# Redesigning a nanobody against a DUF6228 family protein

The target is a DUF6228 family protein, possibly just one domain of it. The binding site is a patch of strands flanked by loops rich in charged residues.

Target sequence: MSPRPPEAGAAARLVVRCGNAPGVRVTLGDRRRPDEDTVAFSVRLRGEGLSAKVDDVGLWVWDEDRLPDFFDGLAADVRGWSGERRWTGHRLALSAVFAPGGRVGLTWTVRPRLPAGASWEAALTTWLDAGRQTADLAAGLRGFLGRPYGAA

Starting nanobody: QVQLQESGGGSVQAGGSLKLSCAASGRTFDIYSIGWFRQAPGQDREFVATIFWTGSTAYADSVKGRFTISRDNAKNTGYLQMNSLKPEDTAVYYCAAGAGIMSKTEKFYDYWGQGTQVTVSS

Modelled complex:
Amino acid sequence: MSPRPPEAGAAARLVVRCGNAPGVRVTLGDRRRPDEDTVAFSVRLRGEGLSAKVDDVGLWVWDEDRLPDFFDGLAADVRGWSGERRWTGHRLALSAVFAPGGRVGLTWTVRPRLPAGASWEAALTTWLDAGRQTADLAAGLRGFLGRPYGAA
Amino acid sequence: QVQLQESGGGSVQAGGSLKLSCAASGRTFDIYSIGWFRQAPGQDREFVATIFWTGSTAYADSVKGRFTISRDNAKNTGYLQMNSLKPEDTAVYYCAAGAGIMSKTEKFYDYWGQGTQVTVSS
């Protein structure tokens, strides 16, 4: 007896690689629905000397400040923006800057809660070309999250 | 760190009302939810209601129309108005805070109070 298949269009994972440094990457995986209004997934940061994973990043599907909309916005602004764009959620925060040469620096910050008041935080910046790479990321995220975030 | 303290629990006759408070102290979050969960003896802890800093709310079906969750962001305090109480509402009520999320699933709430007893007599 097979487990229930994932939602149509949902990808098993999303891998975001830093331009010109393919060993620097962020992986989203383990997508699931702990309840009807929550999507949960893991986030792993990998780079030289860094390996960090947070197992339960959660999204409330009715949030007004939606993670897919944040990435859509980055993809839409191919000519750039000034300053920093931010998204803050559960155990994950994102910051994006636009640099000369049409490059987007996307910083992934993860911060799990640990027992007994212990804590750590890790951050990793992936550099993407504005346009194709940011559009691929936005589409990839919607494909990874699935319903209700996916198709149209 | 965030510390949570519940108050307002007690005993009441069926059909009565109570208002619970959840005061948060310590470092505040830019974005957090306040949730209420309850546990009756011998039962799993169950979701009651949650409210996000934007004012968005969600309720368990068993309390819709009877309970109202609210918050005062200036005071870092959440409230649960419980009307038309029934003996099956008897439980220890726990306040919880979720940084960056609201959810009906307790594992997404990072901070918890110690609980306050609510007893509803027939």

The target's strands present T38, A40, G58 to W60 and T88 to H90. Its loops add the acidic D35, E36, D37 and D56 and the basic R91 and R113. The nanobody meets them mainly through CDR3, and is numbered sequentially, without an antibody scheme.

All structures and binding effects here are computed, not measured. Each design is compared with its parent, the best design so far.

## I31L, G100N, K104W and Y111I

In CDR1, I31 rests on target T88. In CDR3, G100 shares a backbone hydrogen bond with target H90, K104 forms salt bridges with E36 and D37, and Y111 lies against R113.

The set seems to diminish predicted affinity sharply, and no reliable pose emerges. Removing a positive charge beside the acidic loop may contribute.

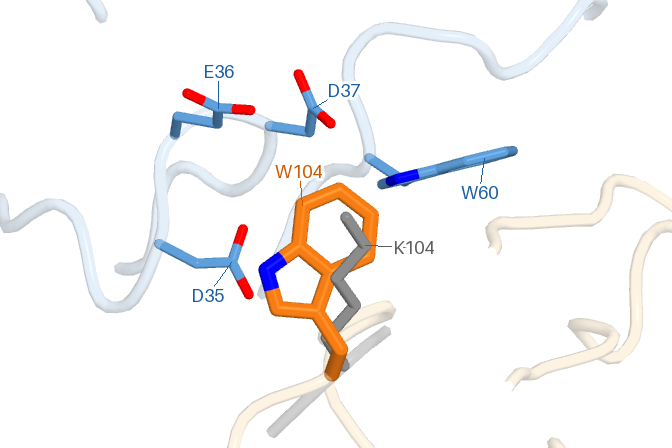
K104W near target D35, E36, D37 and W60, with the old side chain gray, the new one orange and target residues blue. Throughout, dashed lines are the polar contacts of just the one model drawn; only those that persist from model to model count as bonds in the text.

## F108P

F108 in CDR3 nestles among target P34, T38, A40, G58 and H90.

In the predictions, proline appears to compromise binding severely, leaving the pose uncertain. It probably cannot fill the aromatic ring's space, and it also constrains the backbone.

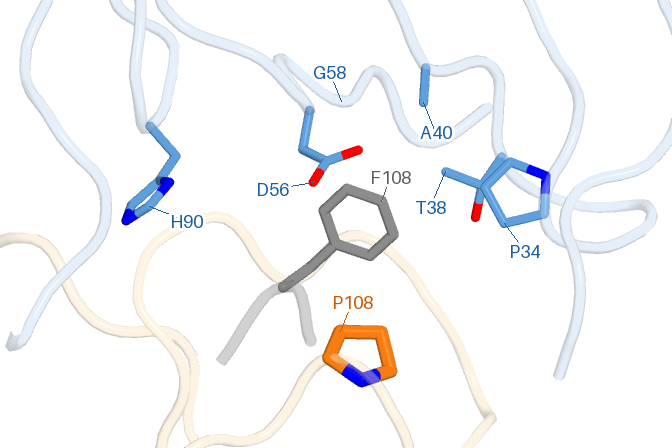
F108P amid target P34, T38, A40, D56, G58 and H90.

## Y32D, I101V, M102I and F108L

Binder Y32 has no consistent partner. I101 contacts target G58, L59 and H90, M102 leans on W60, and F108 fills the neighboring space.

Compared with the parent, these substitutions produce far looser predicted binding and no dependable pose. Shrinking two central hydrophobic side chains may leave gaps, though no change is isolated.

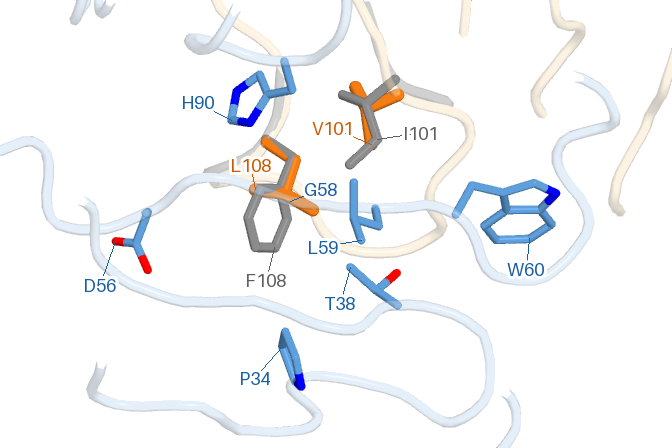
F108L and I101V, overlaid on the earlier pose, near target T38, G58, L59 and H90.

## I31T and I101Y

These isoleucines touch the target's strands, I31 at T88 and I101 at G58, L59 and H90.

The pair seems to diminish modelled affinity greatly, with no convincing placement. Tyrosine may be too bulky at 101, but threonine's effect cannot be separated.

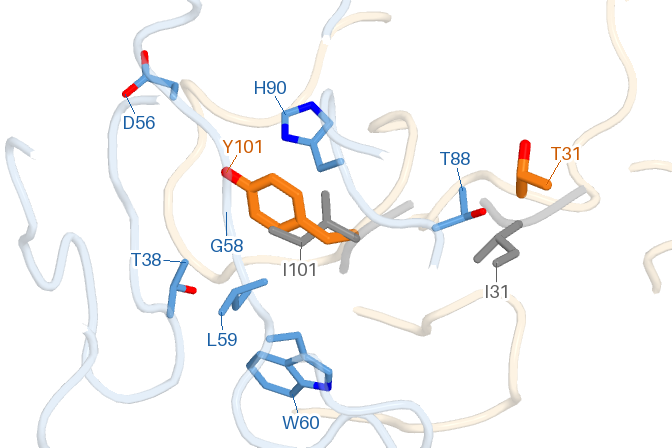
I101Y and I31T with target G58, L59, T88 and H90.

## D110S

D110 in CDR3 forms a salt bridge with target R91 and meets R113 through packing and a backbone hydrogen bond.

Serine appears to be neutral for predicted binding, so the parent stays. It only grazes target L114 and P115, and binder I31 loses T88. The salt bridge seems dispensable, perhaps because water competes for these charges.

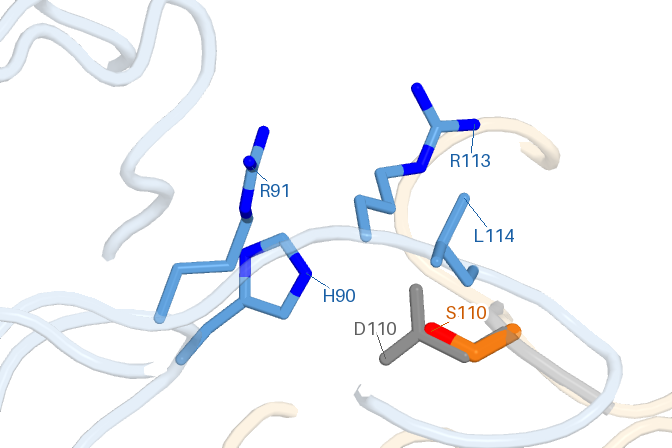
D110S beside target R91, R113 and L114.

## A99V, G100D, I101Y and K104R

A99 brushes target G89, H90 and R91. G100 bonds to H90's backbone, I101 sits against G58, L59 and H90, and K104 pairs with E36 and D37.

The combination produces much weaker predicted binding than the parent, without a settled pose. I101Y is again a suspect, and again has company.

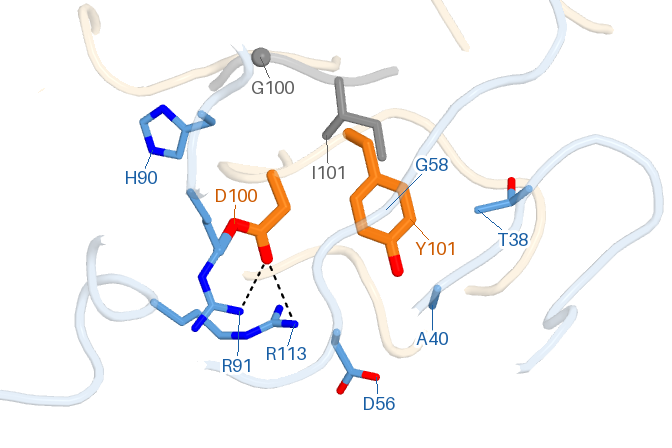
I101Y and G100D near target D56, G58, H90 and R91.

## W53Y

W53 in CDR2 makes no lasting contact with the target.

W53Y seems to enhance predicted affinity and becomes the parent. Tyrosine has no lasting partner either, so contacts do not explain the gain.

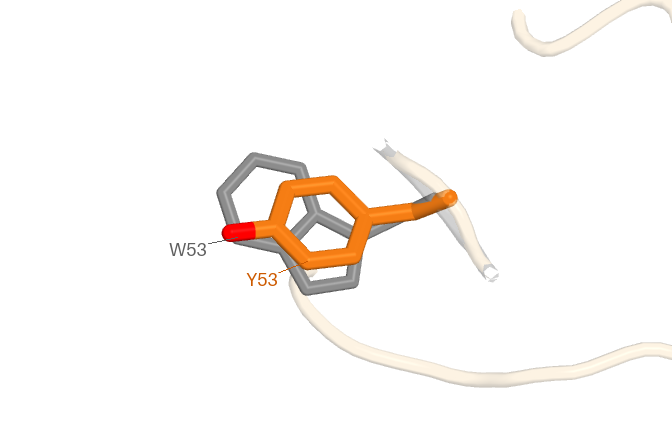
W53Y, with no target residue close enough to draw.

## G100P, T105I, D110G and Y111E

G100 bonds to target H90, while T105 touches P34 and hydrogen-bonds to D35. D110 engages R91 and R113, and Y111 skims R113.

In the models, the set appears to compromise binding badly. The pose shifts, with P100 on target G89, I105 against P34, D35 and T38, and G110 and E111 near P115. Binder S103 loses its hydrogen bonds to D35 and T38. Proline lacks an amide hydrogen and isoleucine a hydroxyl, which may help unravel the polar network.

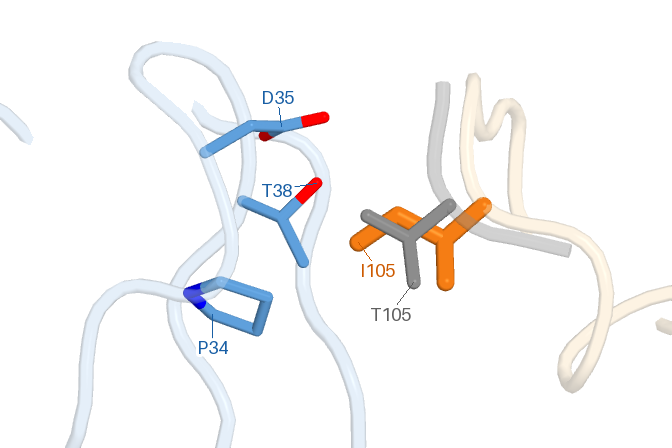
T105I with target P34, D35 and T38.

## T105H

T105 rests on target P34 and hydrogen-bonds to D35 through both backbone and side chain.

Histidine produces looser predicted binding than the parent. It hardly reaches either residue, and binder S103 also loses its bond to D35. A small hydroxyl side chain probably suits this loop better than a ring.

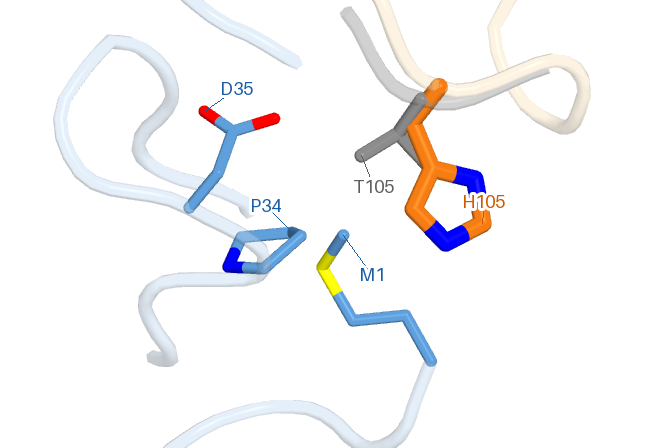
T105H near target P34 and D35.

## K107R

K107 in CDR3 forms a salt bridge with target D56, close to the like-charged R32.

K107R seems to leave predicted affinity intact and is not kept. Arginine touches target P34 but preserves both the bridge and the nearby repulsion, which likely explains the tie.

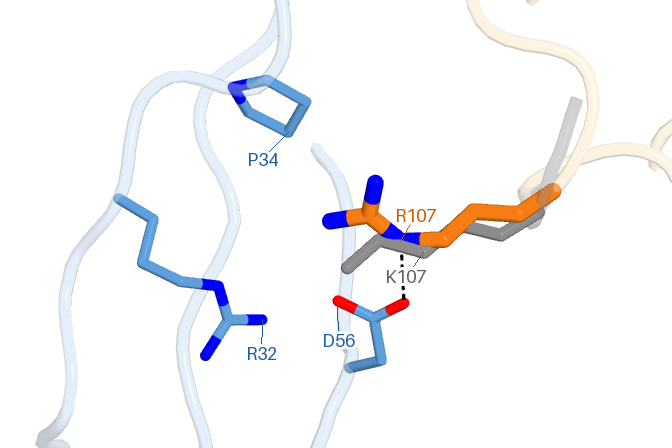
K107R among target R32, P34 and D56.

## A99V, T105S, F108E and D110E

A99 grazes target G89 and H90, T105 bonds to D35, and D110 pairs with R91. F108 contacts P34, T38, A40, D56, G58 and H90.

Computationally, the set appears to compromise binding heavily, yielding no trustworthy pose. A plausible cause is glutamate at 108, which would put negative charge in a largely uncharged space beside target D56.

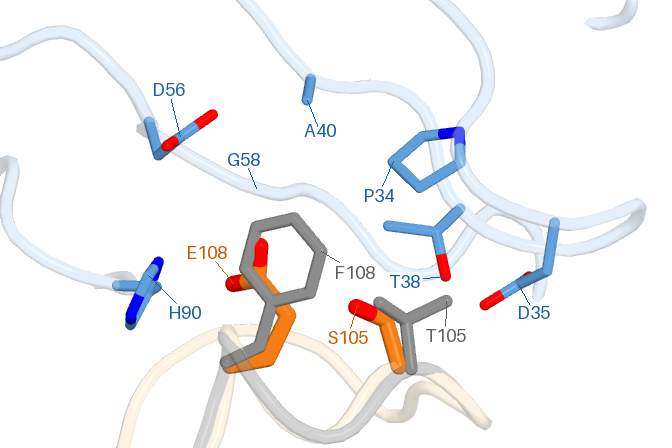
F108E and T105S, overlaid on the earlier pose, near target D35, T38, D56 and H90.

## I31L, T54G, G100A and Y111K

I31, T54 (in CDR2) and Y111 lightly touch target T88, E64 and R113, respectively. G100 has its backbone bond to H90.

Together the substitutions produce far looser modelled binding than the parent. A100 rests on target G89 without that bond, and the other three lose contact. Binder K104 trades W60 for D35. Several small losses may add up.

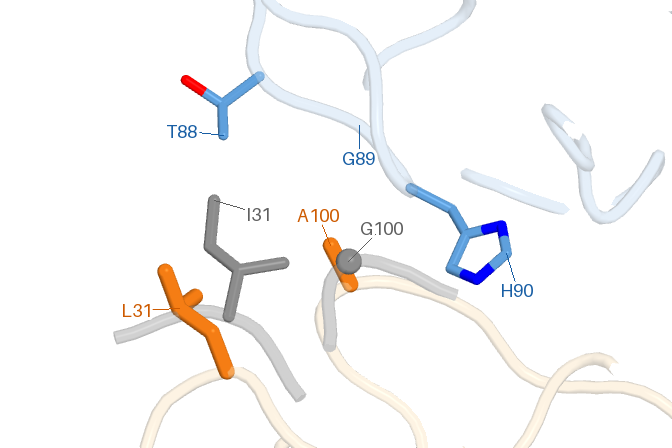
G100A and I31L beside target T88, G89 and H90.

## S103T, T105R, D110K and Y111F

S103 hydrogen-bonds to target D35 and T38, and T105 to D35. D110 pairs with R91, and Y111 brushes R113.

These seem to diminish predicted affinity steeply. The nanobody docks differently: T103 and R105 lose contact, F111 lies on target D35, and K110 pairs with E36 and D37. The charge reversal may draw position 110 toward the acidic loop.

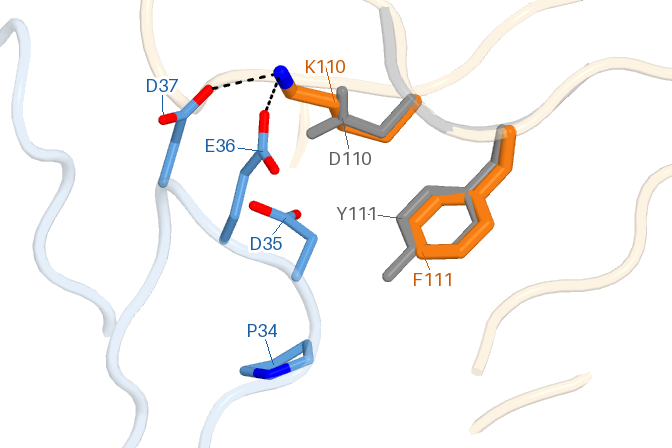
D110K and Y111F at target P34, D35, E36 and D37, with the old binder overlaid on the new pose.

## G100Y

G100 has no side chain and meets target H90 backbone to backbone.

In the predictions, tyrosine appears to compromise binding substantially. It covers target T88 and G89, and binder K107 and F108 gain backbone bonds to R91 and H90. However, the original bond disappears, I101 leaves G58 and L59, and binder A58 leaves W60. In this parent, the ring seems to displace useful packing.

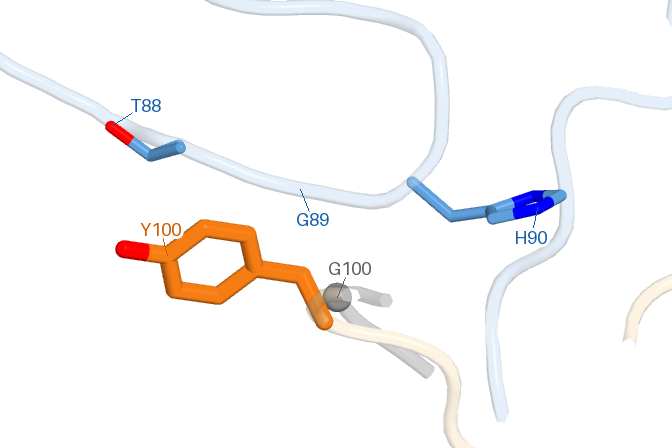
G100Y against target T88, G89 and H90.

## A99L, G100Y, M102F and K107R

A99 skims target G89 and H90, G100 bonds to H90, M102 leans on W60, and K107 pairs with D56.

The combination produces tighter predicted binding than the parent and replaces it. L99 only grazes target H90, Y100 covers T88 to H90, and F102 contacts D37 and W60. R107 keeps D56 and adds a backbone bond to R91, as F108 does to H90. Binder F52 gains W60, while A58 and K104 lose it, and K104 gives up its bridge to D37.

G100Y alone was harmful and K107R neutral, so context matters. Here I101 keeps its packing, perhaps because the changed neighbors help accommodate tyrosine.

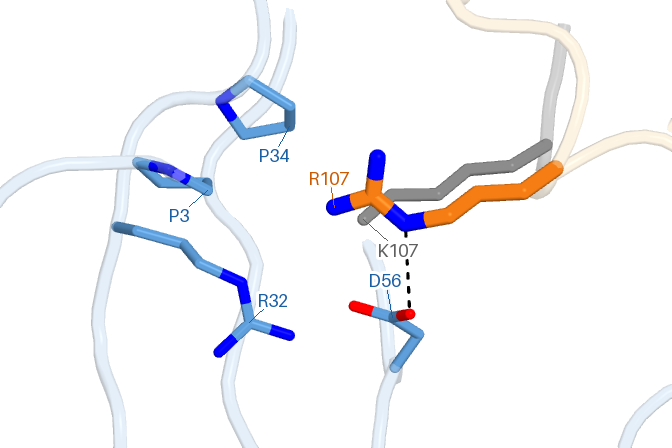
K107R with target R32, P34 and D56.

## F102Y and T105M

F102 contacts target D37 and W60, and T105 hydrogen-bonds to D35.

The pair seems to diminish computed affinity greatly. Y102 keeps only W60, M105 scarcely touches P34 and D35, and binder S103 and K104 lose bonds to T38 and D35, respectively. As with T105H, removing the hydroxyl may loosen the surrounding network, though F102Y could contribute.

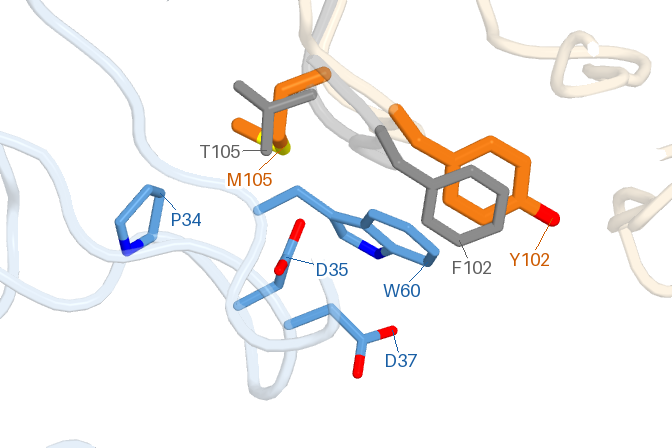
F102Y and T105M near target P34, D35, D37 and W60.

## F52I and S56N

Both of these CDR2 residues lie against target W60.

In the models, the pair appears to boost binding and is kept. I52 stays on W60, N56 loses contact, and binder Y32 now reaches W60 and D63. The smaller residue at 52 may make room for Y32, though neither substitution is tested alone.

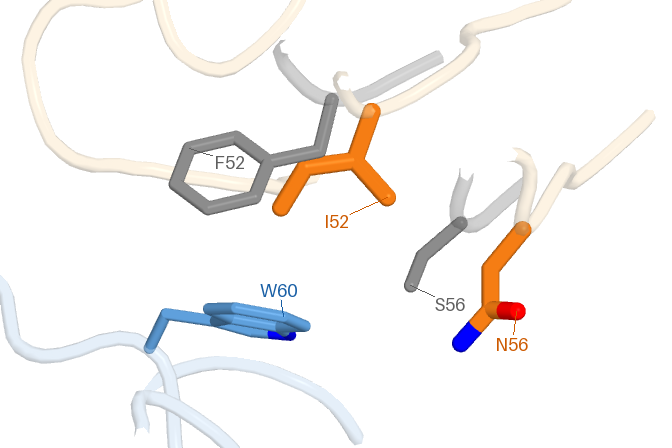
F52I and S56N beside target W60.

## What this target wants

This last design is the best overall, with a confidently modelled interface and far stronger predicted binding than the start. It carries F52I, W53Y, S56N, A99L, G100Y, M102F and K107R.

Final nanobody: QVQLQESGGGSVQAGGSLKLSCAASGRTFDIYSIGWFRQAPGQDREFVATIIYTGNTAYADSVKGRFTISRDNAKNTGYLQMNSLKPEDTAVYYCAAGLYIFSKTERFYDYWGQGTQVTVSS

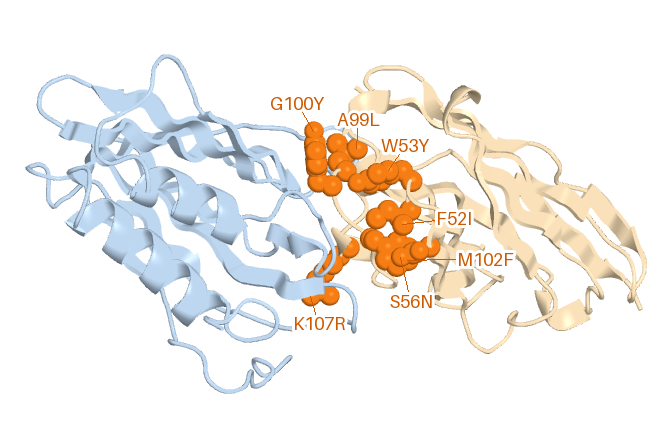
The final complex, with the target pale blue, the binder pale orange and changed side chains as orange spheres.

The predictions favor a hydrophobic center on the target's strands: binder F108 among P34, T38, A40 and H90, and I101 over G58 and L59. Target W60 suits nonpolar and aromatic neighbors, here I52, F102 and Y32, the last also hydrogen-bonding to D63. Tyrosine at binder position 100 is favored only alongside other CDR3 changes.

At the acidic loop, the models favor small hydroxyl side chains, S103 and T105, bonding to target D35. Positive residues complete the rim, with binder K104 facing E36 and lysine or arginine at 107 facing D56. Position 110 tolerates serine despite losing its salt bridge.

The predictions argue against replacing F108, putting larger residues at 105, or enlarging position 100 alone. Changes to I101 also fare poorly, although they are only ever seen in combination.